An antibody Fv against a DUF3263 domain-containing protein from Rhodococcus

A helical leucine of the target, surrounded by hydrophobic side chains from both antibody chains, distinguished the starting site on this Rhodococcus DUF3263 domain-containing protein. All structures and binding changes were computed, and none was confirmed by measurement.

Target sequence: MINDSVIEDAQVIEFARRWLPYGGGTTGDLLVEFGMTPACYVARLRKILAGPAGQCLDPQLRADLDRFVAVRSARN

Starting Fv: VH: QVQLVQSGAEVKKPGASVKVSCKASGYTFTSYVIHWVRQAPGQGLEYMGWILFKRGITNYAQKFQGRVTMTRDTSISTVYMEVRRLRSDDTAVYYCATGGDSLDVWGQGTLVTVSS VL: DIVMTQSPSSLSASVGDRVTITCRASQNIDNYLHWYQHEPGKAPKLLIYAASKLAGGVTSRFSGSGSGTDFTLTISTLQPEDFATYYCLQTLQLPFTFGGGTKVDIK

This is the structural model for those sequences.
């Protein structure tokens, strides 16, 4: 997993807000923007939603993100 | 439209190194990822790793970690992939590729032959 | 690593046949699955991305289906230019991995 401590939660949230209506962002977009794979991105989103940044989200965005990460299956 | 043009075929001896270039041309060169994929004779496609062109950040598949180095020269829109300590089973066609959703733009391939 | 298993490894078919090729992932990869056509001496060509979306400029004879672990590439009416090797690729996580390929030969 790419080290995501350099990347701010706000950047990830803004990317998610922009791209969720279009399926959540491509592998290429995530690599270019963050150096993240989709798996890393979903893991980071789950972490954001579990923390204080997730509590401050616009309710519609929060609901969309909750649904997005929920439909992404657990890594076996 | 983006096009990727690779350097020409190379013949190397075991233990040597090879450096393949991949030059991007087209309208958008400032922010993209270049992937490297190879295919040995009679074998399938094998993913090697990627480099972020603008930032120079790299990631290598574990099999190639320590033997492969990817670099870029932003002034000429070119990335390089170097394989060190070549073995005969490194004989392959090496491709660079890029794309938003997947690898949808590919270079023409560079044959590297490793023989004694 | 995520292992991508393609079936069959090769097949023989006639022009006009419907061809199906499967790809199974060793774990759930959602829809981060892409299909490529590869002829020797040429670069691979993207056919299908995100499991089911047709790449630009690709004939609608190609279609993709599936999600999770089981994916199918279908060629509805095989044409002479479709005799090639086909690969799936997962891009969910590193290292990205290709299936072993399916060679489609003329019968």
């Amino acid at each position: 997993m790419i080290n995501d401590s350099v990347i701010e939660d706000a950047q990830v949230i803004e990317f998610a807000r922009r791209w969720l209506p279009y399926g959540g962002g491509t592998t290429g977009d995530l690599l270019v923007e963050f150096g993240m794979t989709p798996a890393c991105y979903v893991a980071r989103l789950r972490k954001i939603l579990a923390g204080p940044a997730g509590q401050c989200l616009d309710p519609q965005l929060r609901a969309d993100l909750d649904r997005f990460v929920a439909v992404r299956s657990a890594r076996n | 439209q983006v096009q990727l043009v690779q350097s020409g075929a190379e013949v190397k001896k075991p233990g040597a190194s090879v450096k393949v270039s991949c030059k991007a041309s087209g309208y958008t060169f400032t922010s993209y990822v270049i992937h490297w994929v190879r295919q040995a004779p009679g074998q399938g496609l094998e993913y090697m790793g990627w480099i972020l062109f603008k930032r120079g950040i790299t990631n290598y598949a574990q099999k190639f970690q320590g033997r492969v180095t990817m670099t870029r020269d932003t002034s000429i829109s070119t990335v390089y992939m170097e394989v060190r300590r070549l073995r005969s089973d490194d004989t392959a066609v090496y491709y660079c590729a890029t794309g938003g959703d997947s690898l949808d733009v590919w270079g023409q391939g560079t044959l590297v032959t490793v023989s004694s | 690593d995520i292992v991508m298993t393609q079936s069959p490894s090769s097949l023989s078919a006639s022009v006009g046949d419907r061809v199906t090729i499967t790809c199974r992932a060793s774990q759930n990869i959602d829809n981060y699955l892409h299909w490529y056509q590869h002829e020797p001496g040429k670069a691979p060509k993207l056919l299908i991305y995100a499991a089911s979306k047709l790449a630009g400029g690709v004939t609608s004879r190609f279609s993709g289906s599936g999600s999770g672990t089981d994916f199918t590439l279908t060629i509805s009416t095989l044409q002479p230019e479709d005799f090639a090797t086909y690969y799936c690729l997962q891009t969910l996580q590193l290292p990205f991995t290709f299936g072993g390929g399916t060679k489609v030969d003329i019968k």

Numbering is sequential along each chain. Initially, heavy-chain V33, W50 and L52 and light-chain F96 packed against that leucine, target L31. CDR-H3 met target T26 and G28, CDR-L3 met T27, T37 and A39, and CDR-L1 reached P38, R72 and S73. Each step was made on, and compared with, the best design so far.

Step 1. Heavy-chain S31→K replaced a CDR-H1 serine that only grazed target V32. Predicted binding stayed about the same, and the replacement was not kept. Lysine also only grazed V32, suggesting that its length and charge found no use at this edge of the site.

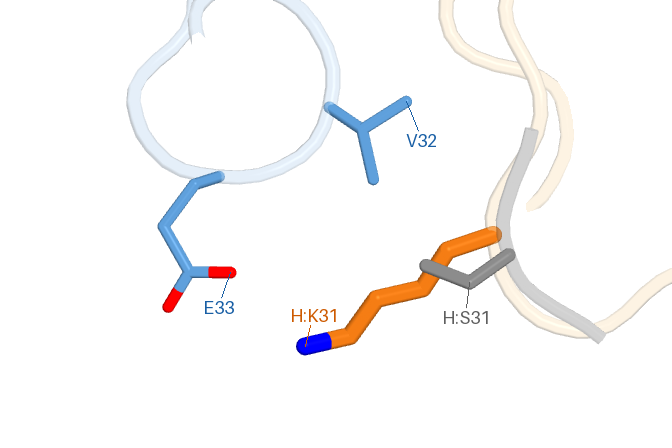
Heavy-chain S31→K near target V32 and E33, with the old side chain gray, the new one orange and target residues blue. Dashes in these pictures mark polar contacts in a single prediction; only those that persist from model to model count as bonds in the text.

Step 2. Light-chain L94→Y replaced a CDR-L3 leucine that rested against target T37. The variant was predicted to bind far worse and was discarded. It could not be placed reliably on the target, so no contacts were available to explain the loss.

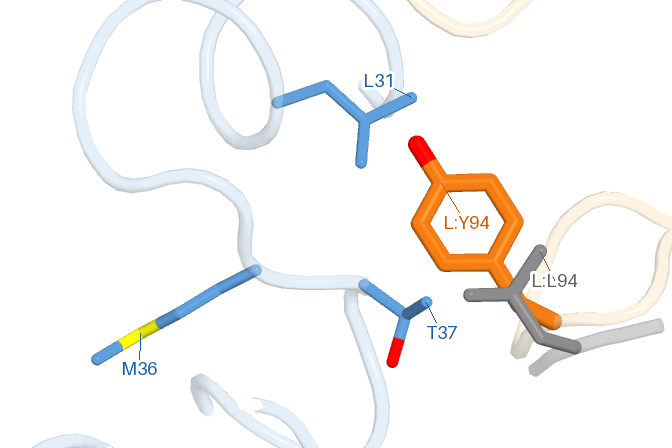
Light-chain L94→Y, overlaid on the earlier design's pose, with target L31, M36 and T37.

Step 3. Light-chain L92→Y altered a CDR-L3 residue that packed against target A39 and shared a backbone hydrogen bond with it. The replacement strengthened the predicted association and was carried forward. Tyrosine preserved both interactions and also covered target P38, a plausible source of the gain because aromatic rings pack well against proline. Elsewhere, light-chain Y32 gained a hydrogen bond to the target G25 backbone, and heavy-chain V33 lost its packing against target V32.

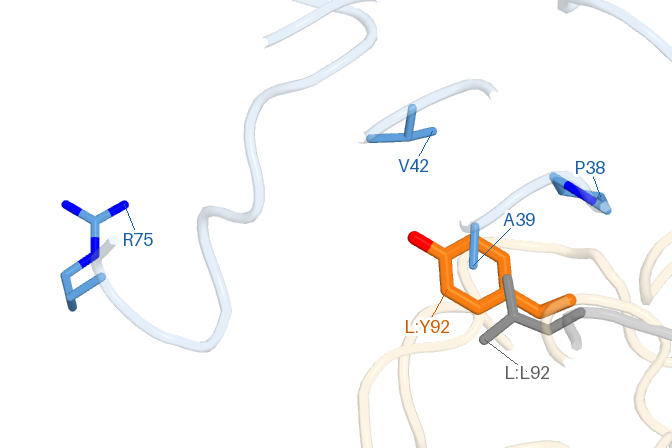
Light-chain L92→Y with target P38, A39, V42 and R75.

Step 4. Heavy-chain S31→K was tried on the Y92 background, where the serine still brushed target V32. The modelled complex appeared about as stable as the best design so far, and serine stayed. Lysine made no persistent target contact, consistent with a peripheral position.

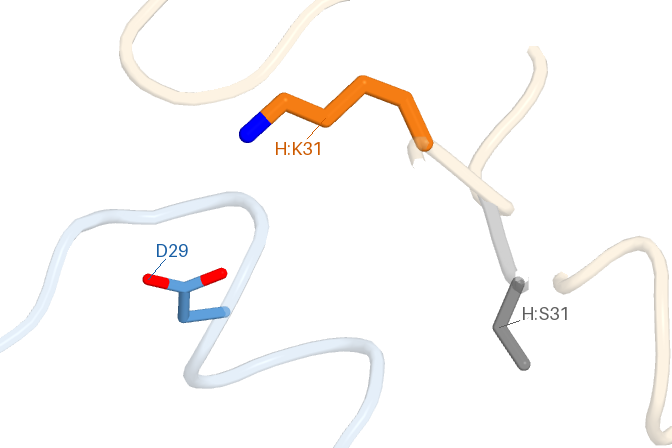
Heavy-chain S31→K near target D29, with the old binder overlaid on the new pose.

Step 5. Light-chain N28→L and F96→W were introduced together. N28 in CDR-L1 had lightly touched target V71, whereas F96 in CDR-L3 had packed against target T27, L31 and T37. The computed effect on binding was strongly unfavorable, and the pair was dropped. No reliable pose emerged. The larger indole may have crowded the space F96 filled, but this step could not separate the two replacements.

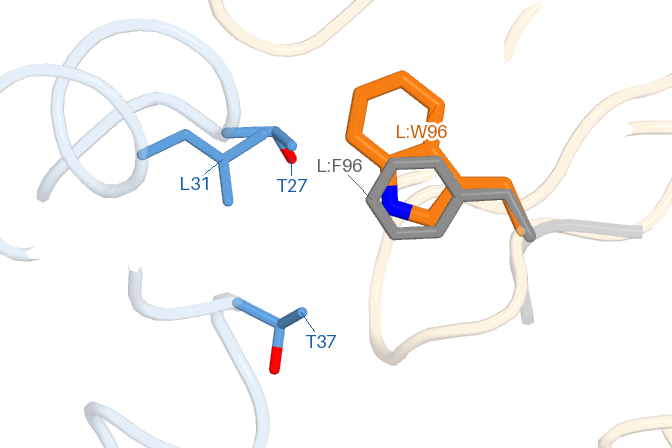
Light-chain F96→W, overlaid on the earlier design's pose, with target T27, L31 and T37.

Step 6. Light-chain Q27→W and L94→F were combined. Q27 in CDR-L1 had no lasting target contact, and L94 lay against target T37. Predicted binding went up, and both were retained. W27 packed against and hydrogen-bonded to target S73, while F94 only skimmed T37. The new CDR-L1 contact might explain the gain, although neither replacement was isolated here. Acceptance of F94 suggested that tyrosine's hydroxyl, rather than its ring, had been the difficulty in step 2, though the backgrounds differed.

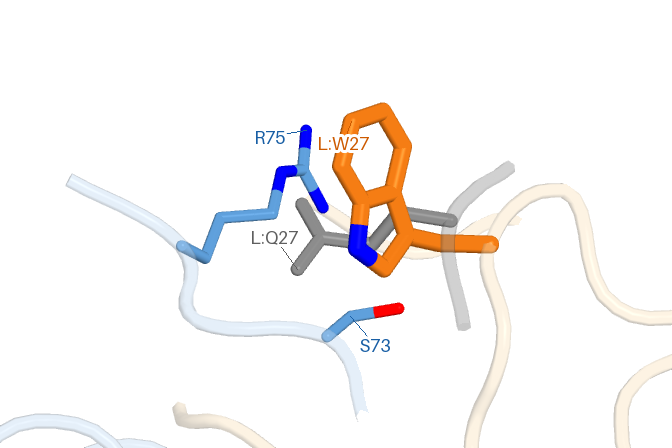
Light-chain Q27→W with target S73 and R75.

Step 7. Light-chain Q93→D replaced a CDR-L3 glutamine that packed against target A39. This variant was predicted to bind far better and became the best design so far. Aspartate kept the A39 contact, hydrogen-bonded to target T37, and packed against target R75, forming a salt bridge with it. Its short, charged side chain probably linked the T37 region to the target's C-terminal loop. Light-chain W27 also gained packing against target A74 and the F94 backbone bonded to R75, while light-chain D30 lost its packing against target R72.

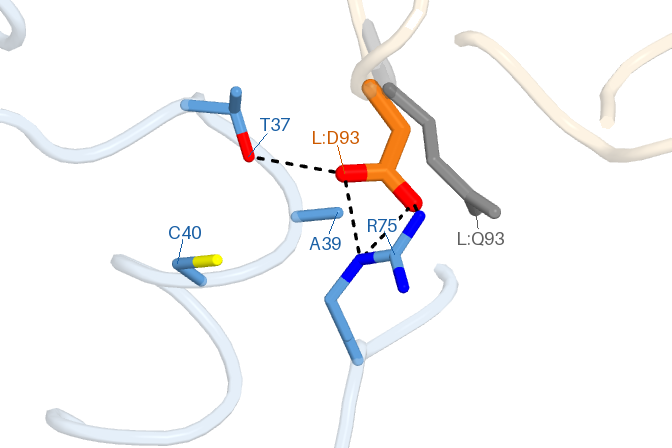
Light-chain Q93→D with target T37, A39, C40 and R75.

Step 8. Light-chain T91→G removed a CDR-L3 side chain that packed against target T27, to which the residue was also hydrogen-bonded through both side chain and backbone. The replacement greatly weakened the predicted association and was rejected. Glycine lost these interactions and only grazed target P38. Heavy-chain contacts shifted too: L52 moved from target L31 to G35, D101 moved from target T26 to T27, and G100 lost its bond to target G28. The threonine therefore seemed to help seat the whole Fv.

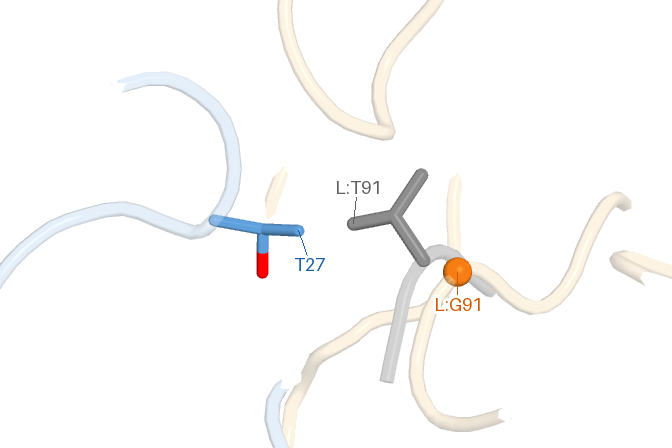
Light-chain T91→G with target T27.

Step 9. Heavy-chain L52→F enlarged a CDR-H2 residue lying against target L31. The modelled complex appeared less stable than the best design so far, and leucine was retained. Phenylalanine packed against target V32 instead, suggesting that a flat ring fitted beside L31 less well than a branched aliphatic chain. A hydrogen bond gained between light-chain W27 and target S73 apparently did not compensate.

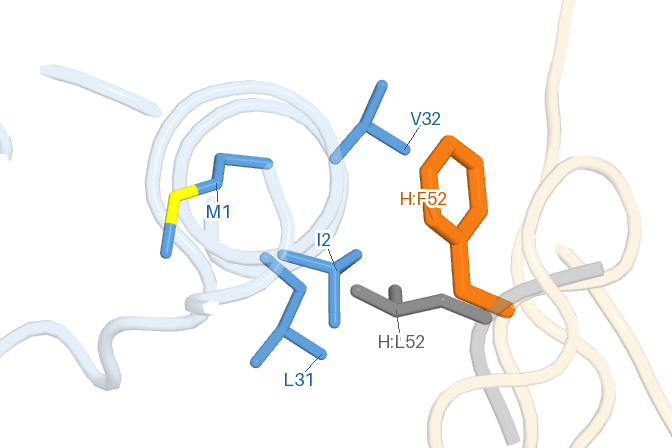
Heavy-chain L52→F with target M1, I2, L31 and V32.

Step 10. Heavy-chain G100→T added a side chain to a CDR-H3 residue that shared a backbone hydrogen bond with target G28. The computed effect on binding was roughly neutral, and glycine stayed. Threonine preserved that bond, packed against target T26 and bonded to it through its own backbone. There seemed to be room for a small side chain, although the added contacts brought no clear benefit.

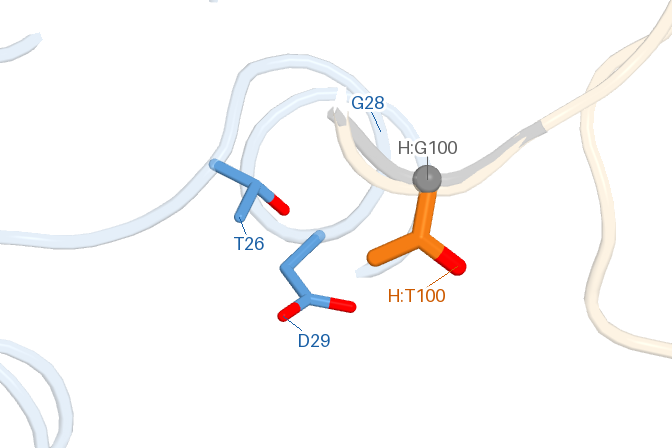
Heavy-chain G100→T with target T26, G28 and D29.

Step 11. Heavy-chain R55→D reversed the charge of a CDR-H2 residue in only marginal contact with target I2. Predicted binding fell sharply, and the replacement was discarded. Aspartate made no stable target contact. In the light chain, N28 lost its backbone bond to target S73, while W27 gained a bond to S73 and Y32 gained packing against target T27. These shifts did not explain so large a loss. Repulsion from the target's acidic N-terminal region was one possibility.

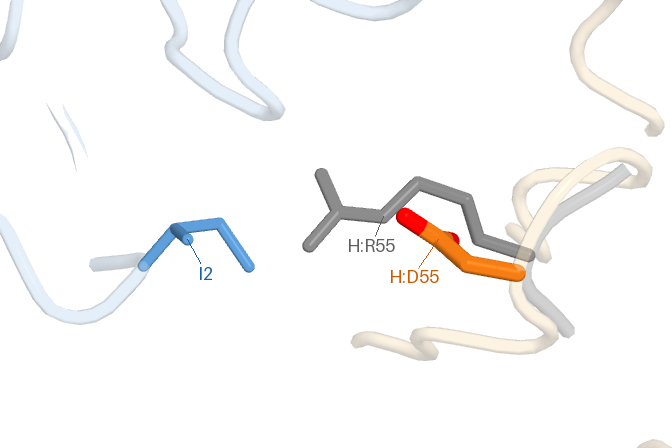
Heavy-chain R55→D with target I2.

Step 12. Heavy-chain Y32→H replaced a CDR-H1 tyrosine that brushed target V32. The variant was predicted to bind about as well and was not adopted. Histidine made the same faint contact, so neither ring seemed to contribute much directly.

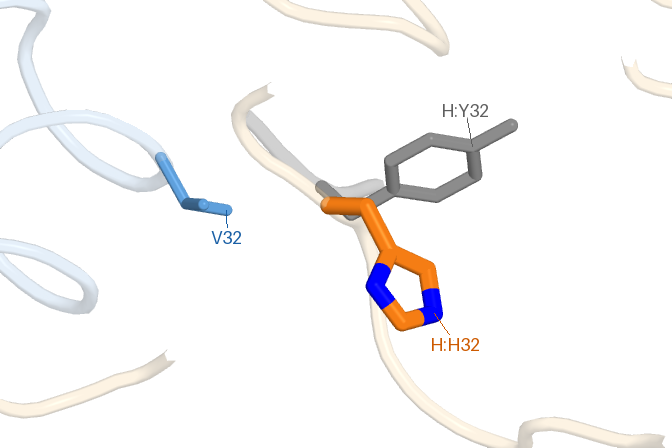
Heavy-chain Y32→H with target V32.

Step 13. Heavy-chain G100→V revisited the glycine whose backbone bonded to target G28. The predicted association was essentially unaltered, and glycine again stayed. Valine reproduced the contacts that threonine had made with target T26 and G28. The similar results with glycine, threonine and valine suggested that the backbone mattered more here than the side chain.

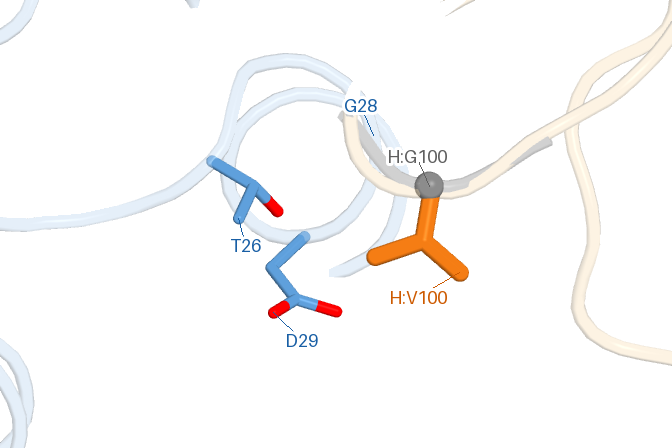
Heavy-chain G100→V with target T26, G28 and D29.

Step 14. Light-chain W27→Q restored the original glutamine in place of a tryptophan that now packed against target A39, S73 and A74. The modelled complex appeared less stable, and W27 was kept. Glutamine merely grazed target R75. Light-chain N28 lost its hydrogen bonds to target V71 and S73, and Y92 lost its bond to S73, although D30 regained packing against target R72. This reversion isolated a benefit of W27, whose broad ring probably steadied the target's C-terminal loop for neighboring residues.

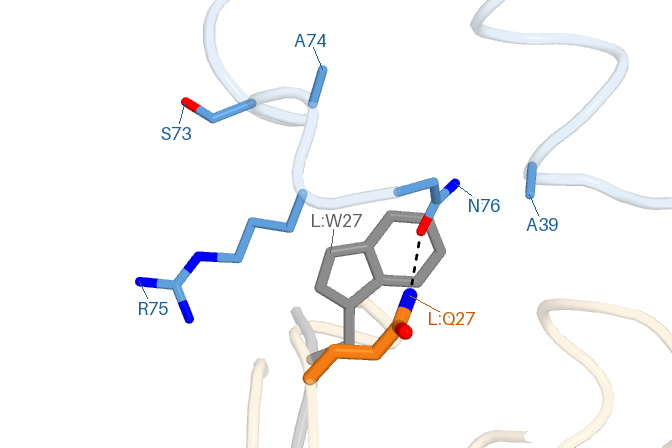
Light-chain W27→Q with target A39, S73, A74, R75 and N76.

Step 15. Light-chain F96→H replaced the phenyl ring set against target T27, L31 and T37. The computed effect on binding was unfavorable, and phenylalanine was retained. Histidine made only faint contact with T27 and L31. Its smaller, more polar ring probably filled this space poorly.

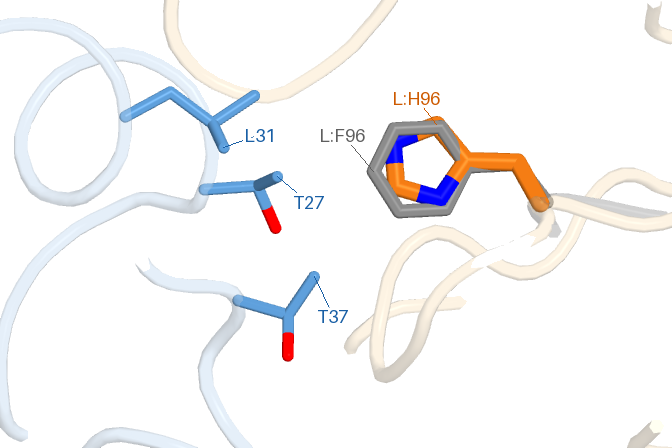
Light-chain F96→H with target T27, L31 and T37.

Step 16. Light-chain D93→Y replaced the aspartate that touched target A39, hydrogen-bonded to T37 and formed a salt bridge with R75. Predicted binding dropped steeply, and aspartate stayed. Tyrosine kept only the A39 packing. Light-chain W27 exchanged target S73 and A74 for N76, and light-chain N28 lost its bond to target V71. Both glutamine and tyrosine thus ranked far below aspartate, pointing to a need for a compact, negatively charged group.

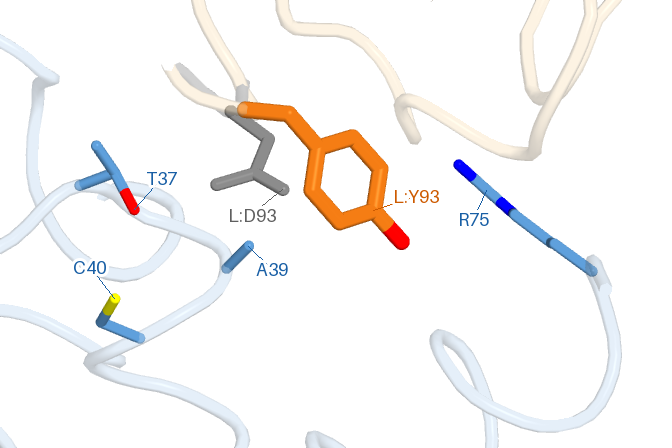
Light-chain D93→Y with target T37, A39, C40 and R75.

Step 17. Light-chain N28→L was tested alone, replacing an asparagine whose side chain bonded to the target V71 backbone and whose own backbone bonded to target S73. The variant was predicted to bind about equally well and was not kept. Leucine retained only the S73 bond, so the V71 bond seemed dispensable. This made F96→W the likelier cause of the loss in step 5, although the background had since changed.

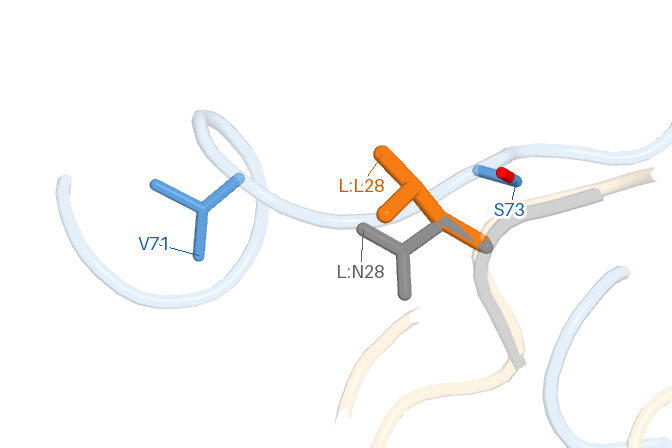
Light-chain N28→L with target V71 and S73.

The best design overall came from step 7 and carried light-chain Q27→W, L92→Y, Q93→D and L94→F, with the heavy chain unchanged. Its interface was confidently modelled, and it was predicted to bind far better than the starting Fv.

Final Fv: VH: QVQLVQSGAEVKKPGASVKVSCKASGYTFTSYVIHWVRQAPGQGLEYMGWILFKRGITNYAQKFQGRVTMTRDTSISTVYMEVRRLRSDDTAVYYCATGGDSLDVWGQGTLVTVSS VL: DIVMTQSPSSLSASVGDRVTITCRASWNIDNYLHWYQHEPGKAPKLLIYAASKLAGGVTSRFSGSGSGTDFTLTISTLQPEDFATYYCLQTYDFPFTFGGGTKVDIK

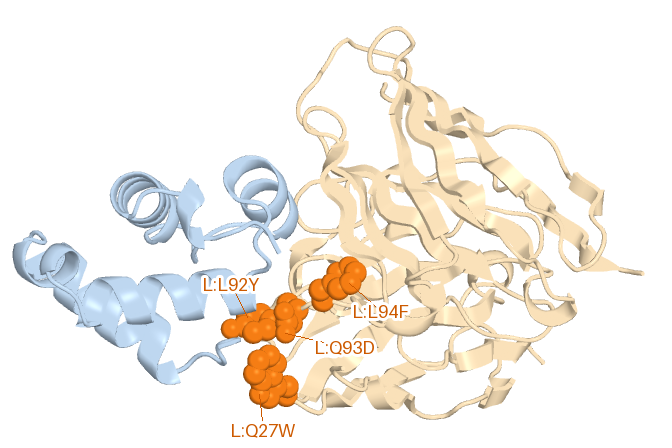
The final complex, with the target pale blue, the binder pale orange and side chains that differ from the start shown as orange spheres.

The predictions favored a binder anchored by CDR-L3. In the light chain, this meant threonine at 91 to bond with target T27, tyrosine at 92 over target P38 and A39, aspartate at 93 between target T37 and R75, and phenylalanine at 96 against target T27 and L31. A broad tryptophan ring at light-chain 27 was preferred beside target S73 and A74. In the heavy chain, the predictions favored leucine at 52 within the hydrophobic cluster around target L31 and, for less clear reasons, arginine over aspartate at 55.

The replacements tried at heavy-chain 31, 32 and 100, and at light-chain 28 alone, made little predicted difference. The predictions argued against glycine at light-chain 91, an uncharged residue at 93, tyrosine at 94, and histidine or probably tryptophan at 96, as well as phenylalanine at heavy-chain 52 and aspartate at heavy-chain 55.